# Substitutions in a nanobody against a bacterial polymerase beta nucleotidyltransferase domain-containing protein

Target protein: MLSDALQFSNELRNQISEALKPLHPDKVIIFGSHAWGQPTEDSDIDLYVVTQDDFVPSTWRQKRDIVRRISNQILDLRTRYPIDLLVHTRPMHREFIERRSSFARQIMSEGTRLL

Starting nanobody, numbered sequentially along its chain: EVQLVESGGGVVQPGGSLRLSCAASGFTLSSSAMYWYRQAAGIERELIASIKRTGRTFYVKSVKGRFTISRDNSENTMYLQMNSLRAEDTGLYYCAKPLGYDPYTSYPSSLSDLYWGQGTLVTVSS

Predicted complex (target, then binder):
Amino acid sequence: MLSDALQFSNELRNQISEALKPLHPDKVIIFGSHAWGQPTEDSDIDLYVVTQDDFVPSTWRQKRDIVRRISNQILDLRTRYPIDLLVHTRPMHREFIERRSSFARQIMSEGTRLL
Amino acid sequence: EVQLVESGGGVVQPGGSLRLSCAASGFTLSSSAMYWYRQAAGIERELIASIKRTGRTFYVKSVKGRFTISRDNSENTMYLQMNSLRAEDTGLYYCAKPLGYDPYTSYPSSLSDLYWGQGTLVTVSS
Repeated sequence: MLSDALQFSNELRNQISEALKPLHPDKVIIFGSHAWGQPTEDSDIDLYVVTQDDFVPSTWRQKRDIVRRISNQILDLRTRYPIDLLVHTRPMHREFIERRSSFARQIMSEGTRLL
Repeated sequence: EVQLVESGGGVVQPGGSLRLSCAASGFTLSSSAMYWYRQAAGIERELIASIKRTGRTFYVKSVKGRFTISRDNSENTMYLQMNSLRAEDTGLYYCAKPLGYDPYTSYPSSLSDLYWGQGTLVTVSS
């Protein structure tokens, strides 16, 4: 039981890492129950990605296009697993950290970094 | 026009319970991700709970197991059941929704990407 769950988690982490490497993200972090909780079969895989982009998107459409690029790289995984994304460019990440919310602190201190 | 109106805040003793409501108008609540944010004194608003269009939920560690987000689509209203309240739960509670639909994420990118209610005050003190 524990060994099987660990093996599944390691395989999933590797698949996510290999899929996203070609985009050269600054960070890829799993958060939520797969990082700090007791995941179930139906638990979302919560994934935080910091891209290497140096701009702040000015429109909702630009923000969505950044997320879509990440989602397209993991499309096969998203058809098999419920993956939920949070995606920031570098300056968005900097602002997110500087606000020091419980959410940001929990992701950074308790999340599982893949890249 | 999108409007979100929070209610149900009040003064409660530690260990007590409150149920917050977020009445939505101008959109169908079940067609959107919805969020609860909390603002304690001296701190910016922070996400504490979310509910996806699918009904799946996320909670930050400090409230998981104590707070439950739900919705009643017939009343177009979201709720936050808060149990085992602590002094550190004191603050303004806001409901929020994203400006537009995003099929890839249930999490907001920034506070400026949201429609906001006016907030309801929760005070936990003896």

All structures and binding changes described here were computed predictions, not measurements.

## Step 1: tyrosine 101 to aspartate, tyrosine 107 to lysine, proline 108 to isoleucine

The binder was modified through these three CDR3 substitutions, and its predicted affinity fell. Tyr107 had rested against the target's Phe31, Leu86 and Phe103 and hydrogen-bonded to its Asp46. In a shifted pose, Lys107 instead paired with target Asp84, while Ile108 lay against a patch including target Val67 and Met92. Position 101 stayed peripheral. The new contacts apparently did not make up for the old, though no substitution could be blamed individually.

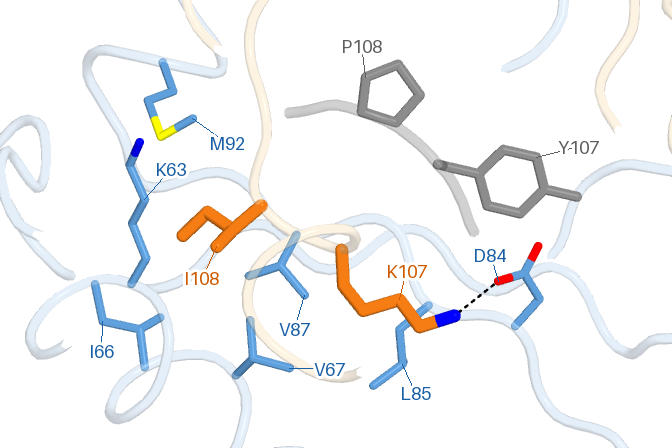
Tyrosine 107 to lysine and proline 108 to isoleucine near target Val67, Asp84 and Val87, with the old binder overlaid on the new pose (old side chains gray, new orange, target residues blue). Only one of the repeated predictions is pictured each time, with dashes for its possible hydrogen bonds; the text follows the consensus of the predictions, so the two can differ.

## Step 2: arginine 56 to lysine

With lysine at this CDR2 position, the binder was expected to engage the target better than the starting design, and it became the running best. Lys56 kept the salt bridge to target Asp44 and exchanged contact with target Pro82 for a hydrogen bond to the backbone of target Asp42. Its compact charged tip may have fitted this acidic loop better than arginine's broad one.

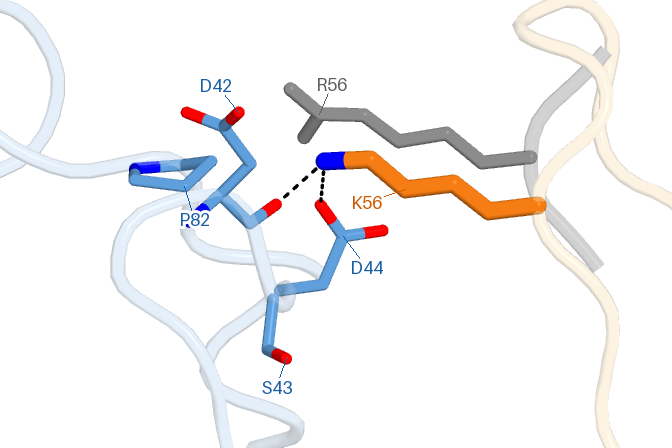
Arginine 56 to lysine beside target Asp42, Asp44 and Pro82.

## Step 3: glycine 100 to glutamate

For this CDR3 substitution, the predicted outcome was essentially unchanged affinity, and it was not retained. Glu100 leaned on target Trp60, which glycine had only grazed, but binder Asp102 lost contact with target Trp60 and Arg64. Gain and loss may have cancelled.

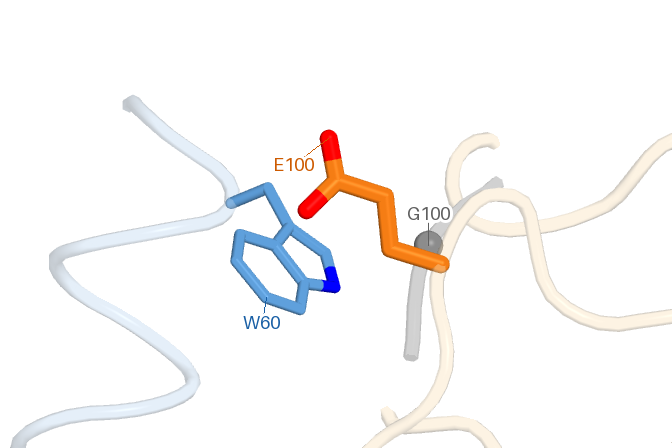
Glycine 100 to glutamate beside target Trp60.

## Step 4: serine 106 to lysine

The variant with lysine at this CDR3 position showed a large predicted loss of affinity. Ser106 had hydrogen-bonded to target Asp84 through both backbone and side chain. Lysine replaced those bonds with salt bridges to target Asp44, Asp46 and Asp84, while binder Lys52 lost its bridge to Asp46. A long cation probably crowded a site already served by another lysine.

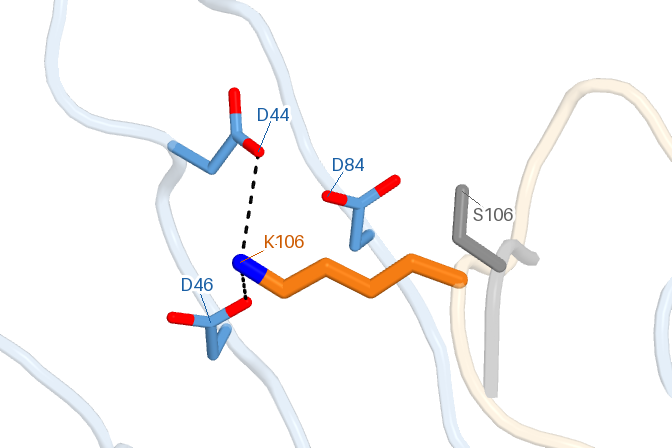
Serine 106 to lysine among target Asp44, Asp46 and Asp84.

## Step 5: tyrosine 101 to aspartate

When the binder was modified through this substitution alone, its predicted affinity held steady, and the running best stood. Tyr101 had only brushed target Trp60 and Arg64, and aspartate made no lasting contact. This tolerance suggested that the loss in step 1 arose mainly at position 107, position 108 or both.

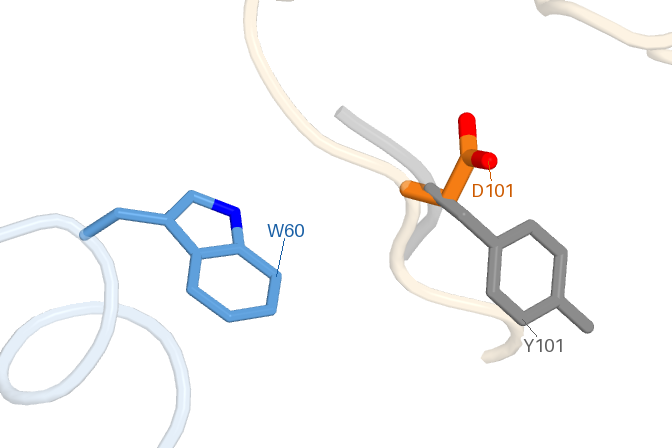
Tyrosine 101 to aspartate near target Trp60.

## Step 6: serine 32 to tyrosine, glycine 100 to glutamate, aspartate 102 to phenylalanine

Once the binder took on these substitutions, its modelled engagement was enhanced, and all three were carried forward. Position 32, in CDR1, had no persistent target contact before or after. Glu100 and Phe102 both lay against target Trp60, whereas Asp102 had touched both Trp60 and Arg64. Phenylalanine plausibly suited the indole ring better than aspartate, and Glu100 alone had been neutral, but the gain could be assigned only to the combination.

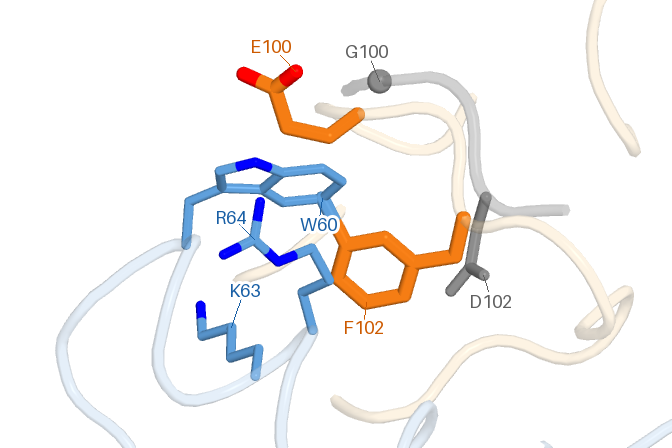
Aspartate 102 to phenylalanine and glycine 100 to glutamate near target Trp60, Lys63 and Arg64.

## Step 7: phenylalanine 102 to isoleucine

For isoleucine at position 102, the predicted outcome was a gain of affinity, giving a new running best. Phenylalanine had reached only target Trp60, while isoleucine also met Lys63, Arg64 and Val67 along the same helix. The backbone of binder Tyr101 gained a hydrogen bond to Trp60. The smaller, branched side chain seemingly let the loop settle more closely against the helix.

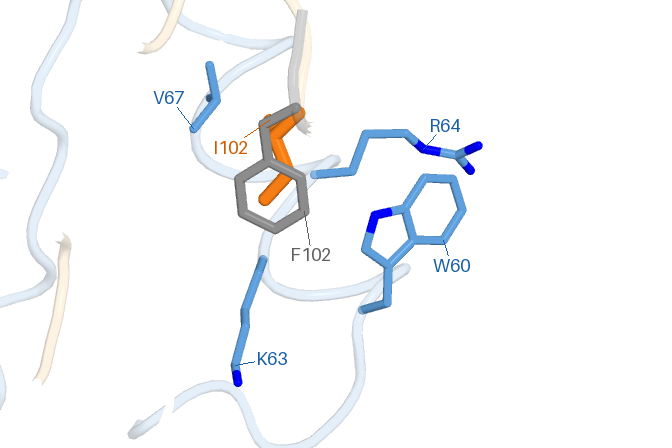
Phenylalanine 102 to isoleucine against target Trp60, Lys63, Arg64 and Val67.

## Step 8: isoleucine 102 to alanine

The alanine variant lost predicted affinity and was set aside. Of isoleucine's contacts along the helix, only a faint touch on target Trp60 remained, and the backbone hydrogen bond from binder Tyr101 disappeared. A methyl group was presumably too small to cover this surface.

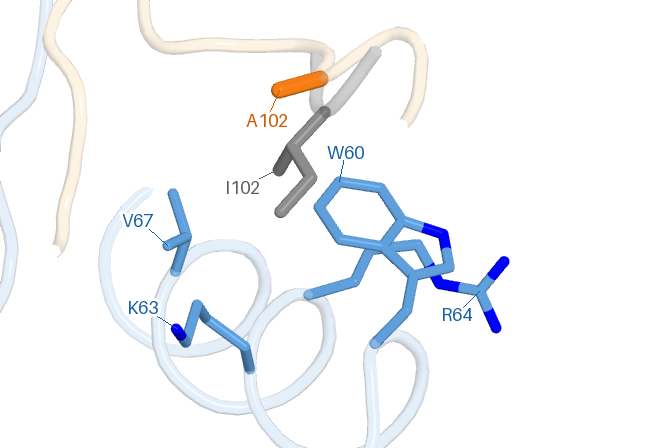
Isoleucine 102 to alanine beside target Trp60, Lys63, Arg64 and Val67.

## Step 9: glutamate 100 to tyrosine

The binder was next altered through tyrosine at position 100, and its computed affinity stayed level, so glutamate remained. Tyr100 kept the contact with target Trp60 and added target Lys63, but binder Tyr101 and Ile102 lost their interactions with Trp60. The larger ring appeared merely to redistribute contacts.

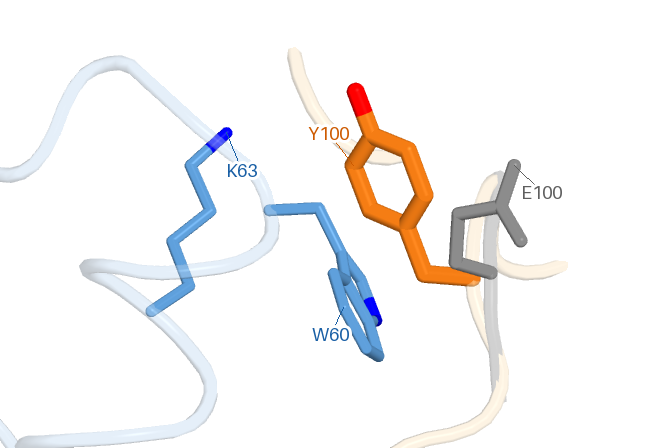
Glutamate 100 to tyrosine near target Trp60 and Lys63.

## Step 10: serine 109 to threonine

With threonine at this CDR3 position, engagement was expected to be preserved, and the running best was unchanged. Both residues hydrogen-bonded to target His88 through their backbone, which probably explained why an extra methyl group mattered little.

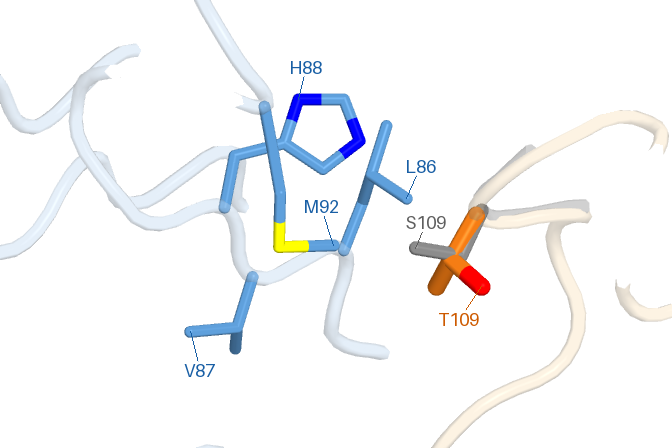
Serine 109 to threonine near target Leu86, His88 and Met92.

## Step 11: lysine 56 to aspartate, tyrosine 104 to valine, tyrosine 107 to lysine

For this combination, the predicted outcome was a large loss of affinity. Asp56 put a negative charge beside target Asp44, where lysine had formed a salt bridge. In CDR3, Val104 kept the backbone pairing with target Leu85 but lost tyrosine's contact with target Ser71 and hydrogen bond to target Arg78. Lys107 bridged to target Asp46 and Asp84. Charge repulsion and the removal of two rings were plausible causes that could not be separated.

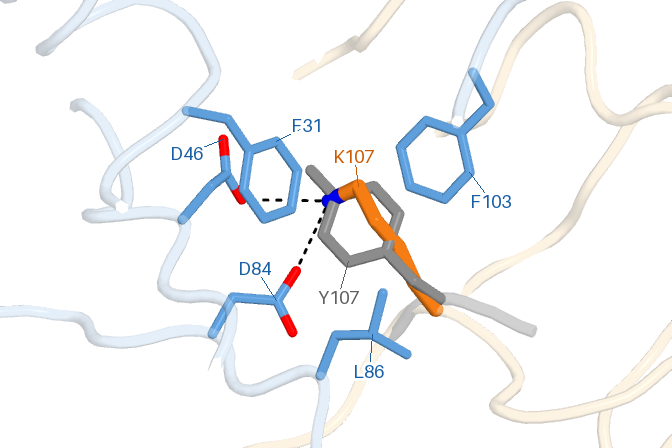
Tyrosine 107 to lysine among target Phe31, Asp46, Asp84 and Phe103.

## Step 12: lysine 56 to arginine, isoleucine 102 to phenylalanine, serine 106 to glycine

This variant showed a steep drop in predicted affinity. Arg56 gave up the hydrogen bond to target Asp42, and Phe102 fell short of target Arg64 and Val67, reversing two earlier gains. Gly106 kept the backbone bond to target Asp84 but lacked serine's hydroxyl bond, which may have added to the cost.

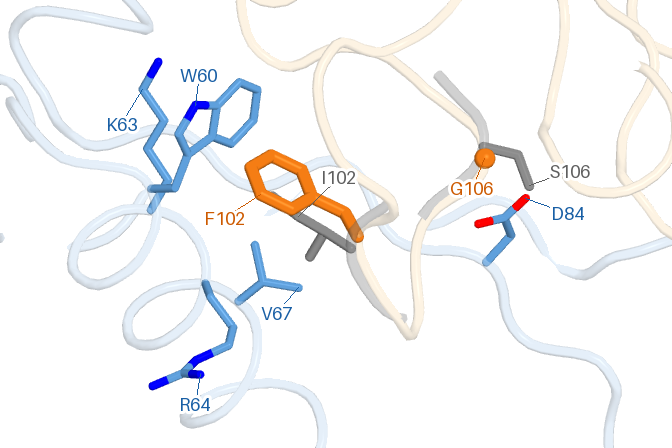
Isoleucine 102 to phenylalanine and serine 106 to glycine with target Trp60, Lys63 and Asp84.

## Step 13: tyrosine 107 to leucine

When leucine was introduced at position 107, the binder's predicted affinity declined. Leucine still touched target Phe31 and Phe103 but lost contact with target Asp46 and Asp84, including the hydrogen bond to Asp46. This partly aromatic, partly acidic site seemed to need more than hydrophobic bulk.

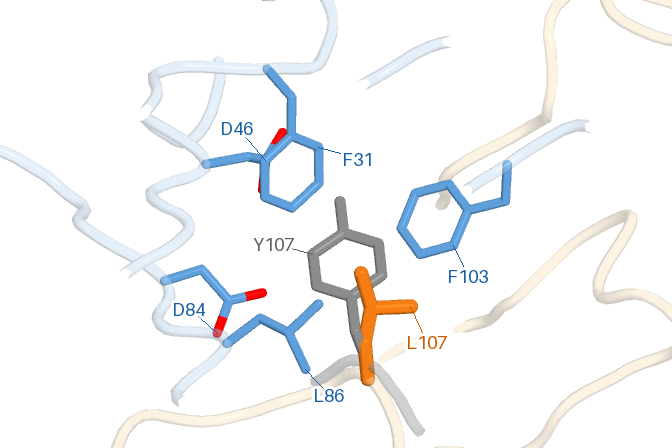
Tyrosine 107 to leucine among target Phe31, Asp46, Asp84 and Phe103.

## Step 14: isoleucine 102 to aspartate, tyrosine 104 to aspartate, serine 106 to alanine

With these substitutions, engagement was expected to be severely impaired. Asp102 lost nearly all of isoleucine's packing along the helix, and Ala106 lost both hydrogen bonds to target Asp84. Asp104 gained salt bridges to target Arg68 and Arg78, but these apparently could not compensate.

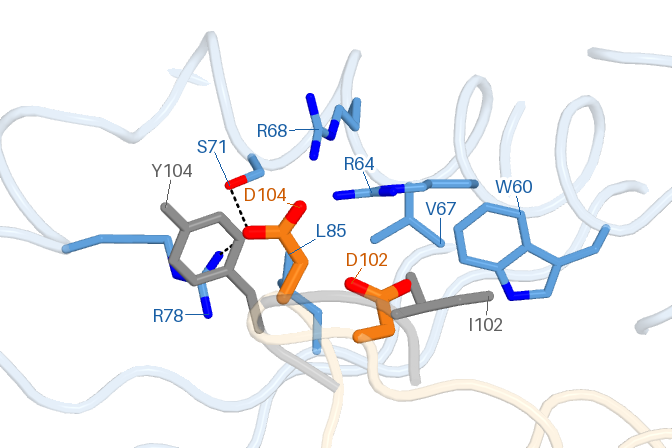
Tyrosine 104 to aspartate and isoleucine 102 to aspartate near target Trp60, Arg64, Arg68 and Arg78.

## Step 15: proline 103 to glycine

For this CDR3 substitution, the prediction was little change in affinity, and proline was kept. Both residues only skimmed target Val67. Elsewhere, binder Glu100 gained a salt bridge to target Arg64 while binder Tyr101 lost its bond to target Trp60, perhaps an even exchange.

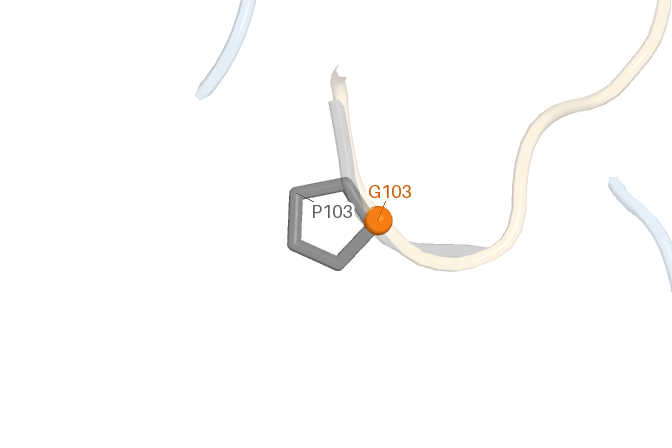
Proline 103 to glycine, with no target residue near enough to be drawn.

## The overall best design and what the target favored

The design from step 7 was the overall best, with predicted binding far better than at the start. It carried serine 32 to tyrosine, arginine 56 to lysine, glycine 100 to glutamate and aspartate 102 to isoleucine.

Final sequence: EVQLVESGGGVVQPGGSLRLSCAASGFTLSSYAMYWYRQAAGIERELIASIKRTGKTFYVKSVKGRFTISRDNSENTMYLQMNSLRAEDTGLYYCAKPLEYIPYTSYPSSLSDLYWGQGTLVTVSS

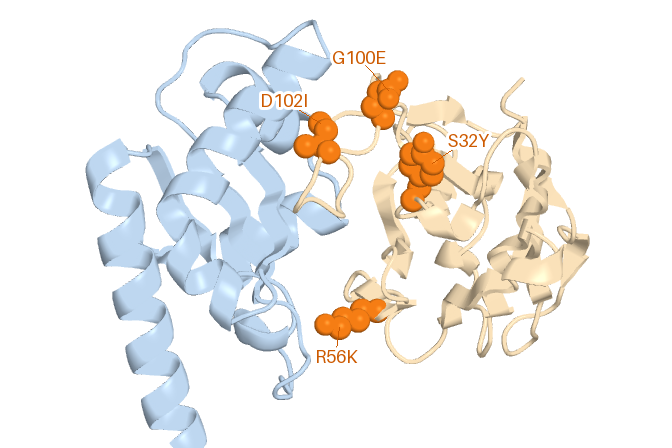
The final complex, with the target pale blue, the binder pale orange and side chains differing from the start as orange spheres.

The predictions favored a medium-sized, branched hydrophobic residue at binder position 102, where isoleucine outperformed phenylalanine and alanine against the target's Trp60 helix. At the target's acidic patch, they favored lysine at 56, a small hydrogen-bonding serine at 106, and tyrosine's ring and hydroxyl at 107. Binder Tyr104 and Lys52 also held contacts, as did Leu47, Phe58 and Val60 around target Phe103, but none was tested alone. Positions 100, 101, 103 and 109 tolerated the single substitutions tried.

The predictions argued against lysine at 106 and leucine at 107 and, from combined substitutions only, against aspartate at 56 or 102. Additional salt bridges did not rescue variants that gave up close packing or existing hydrogen bonds.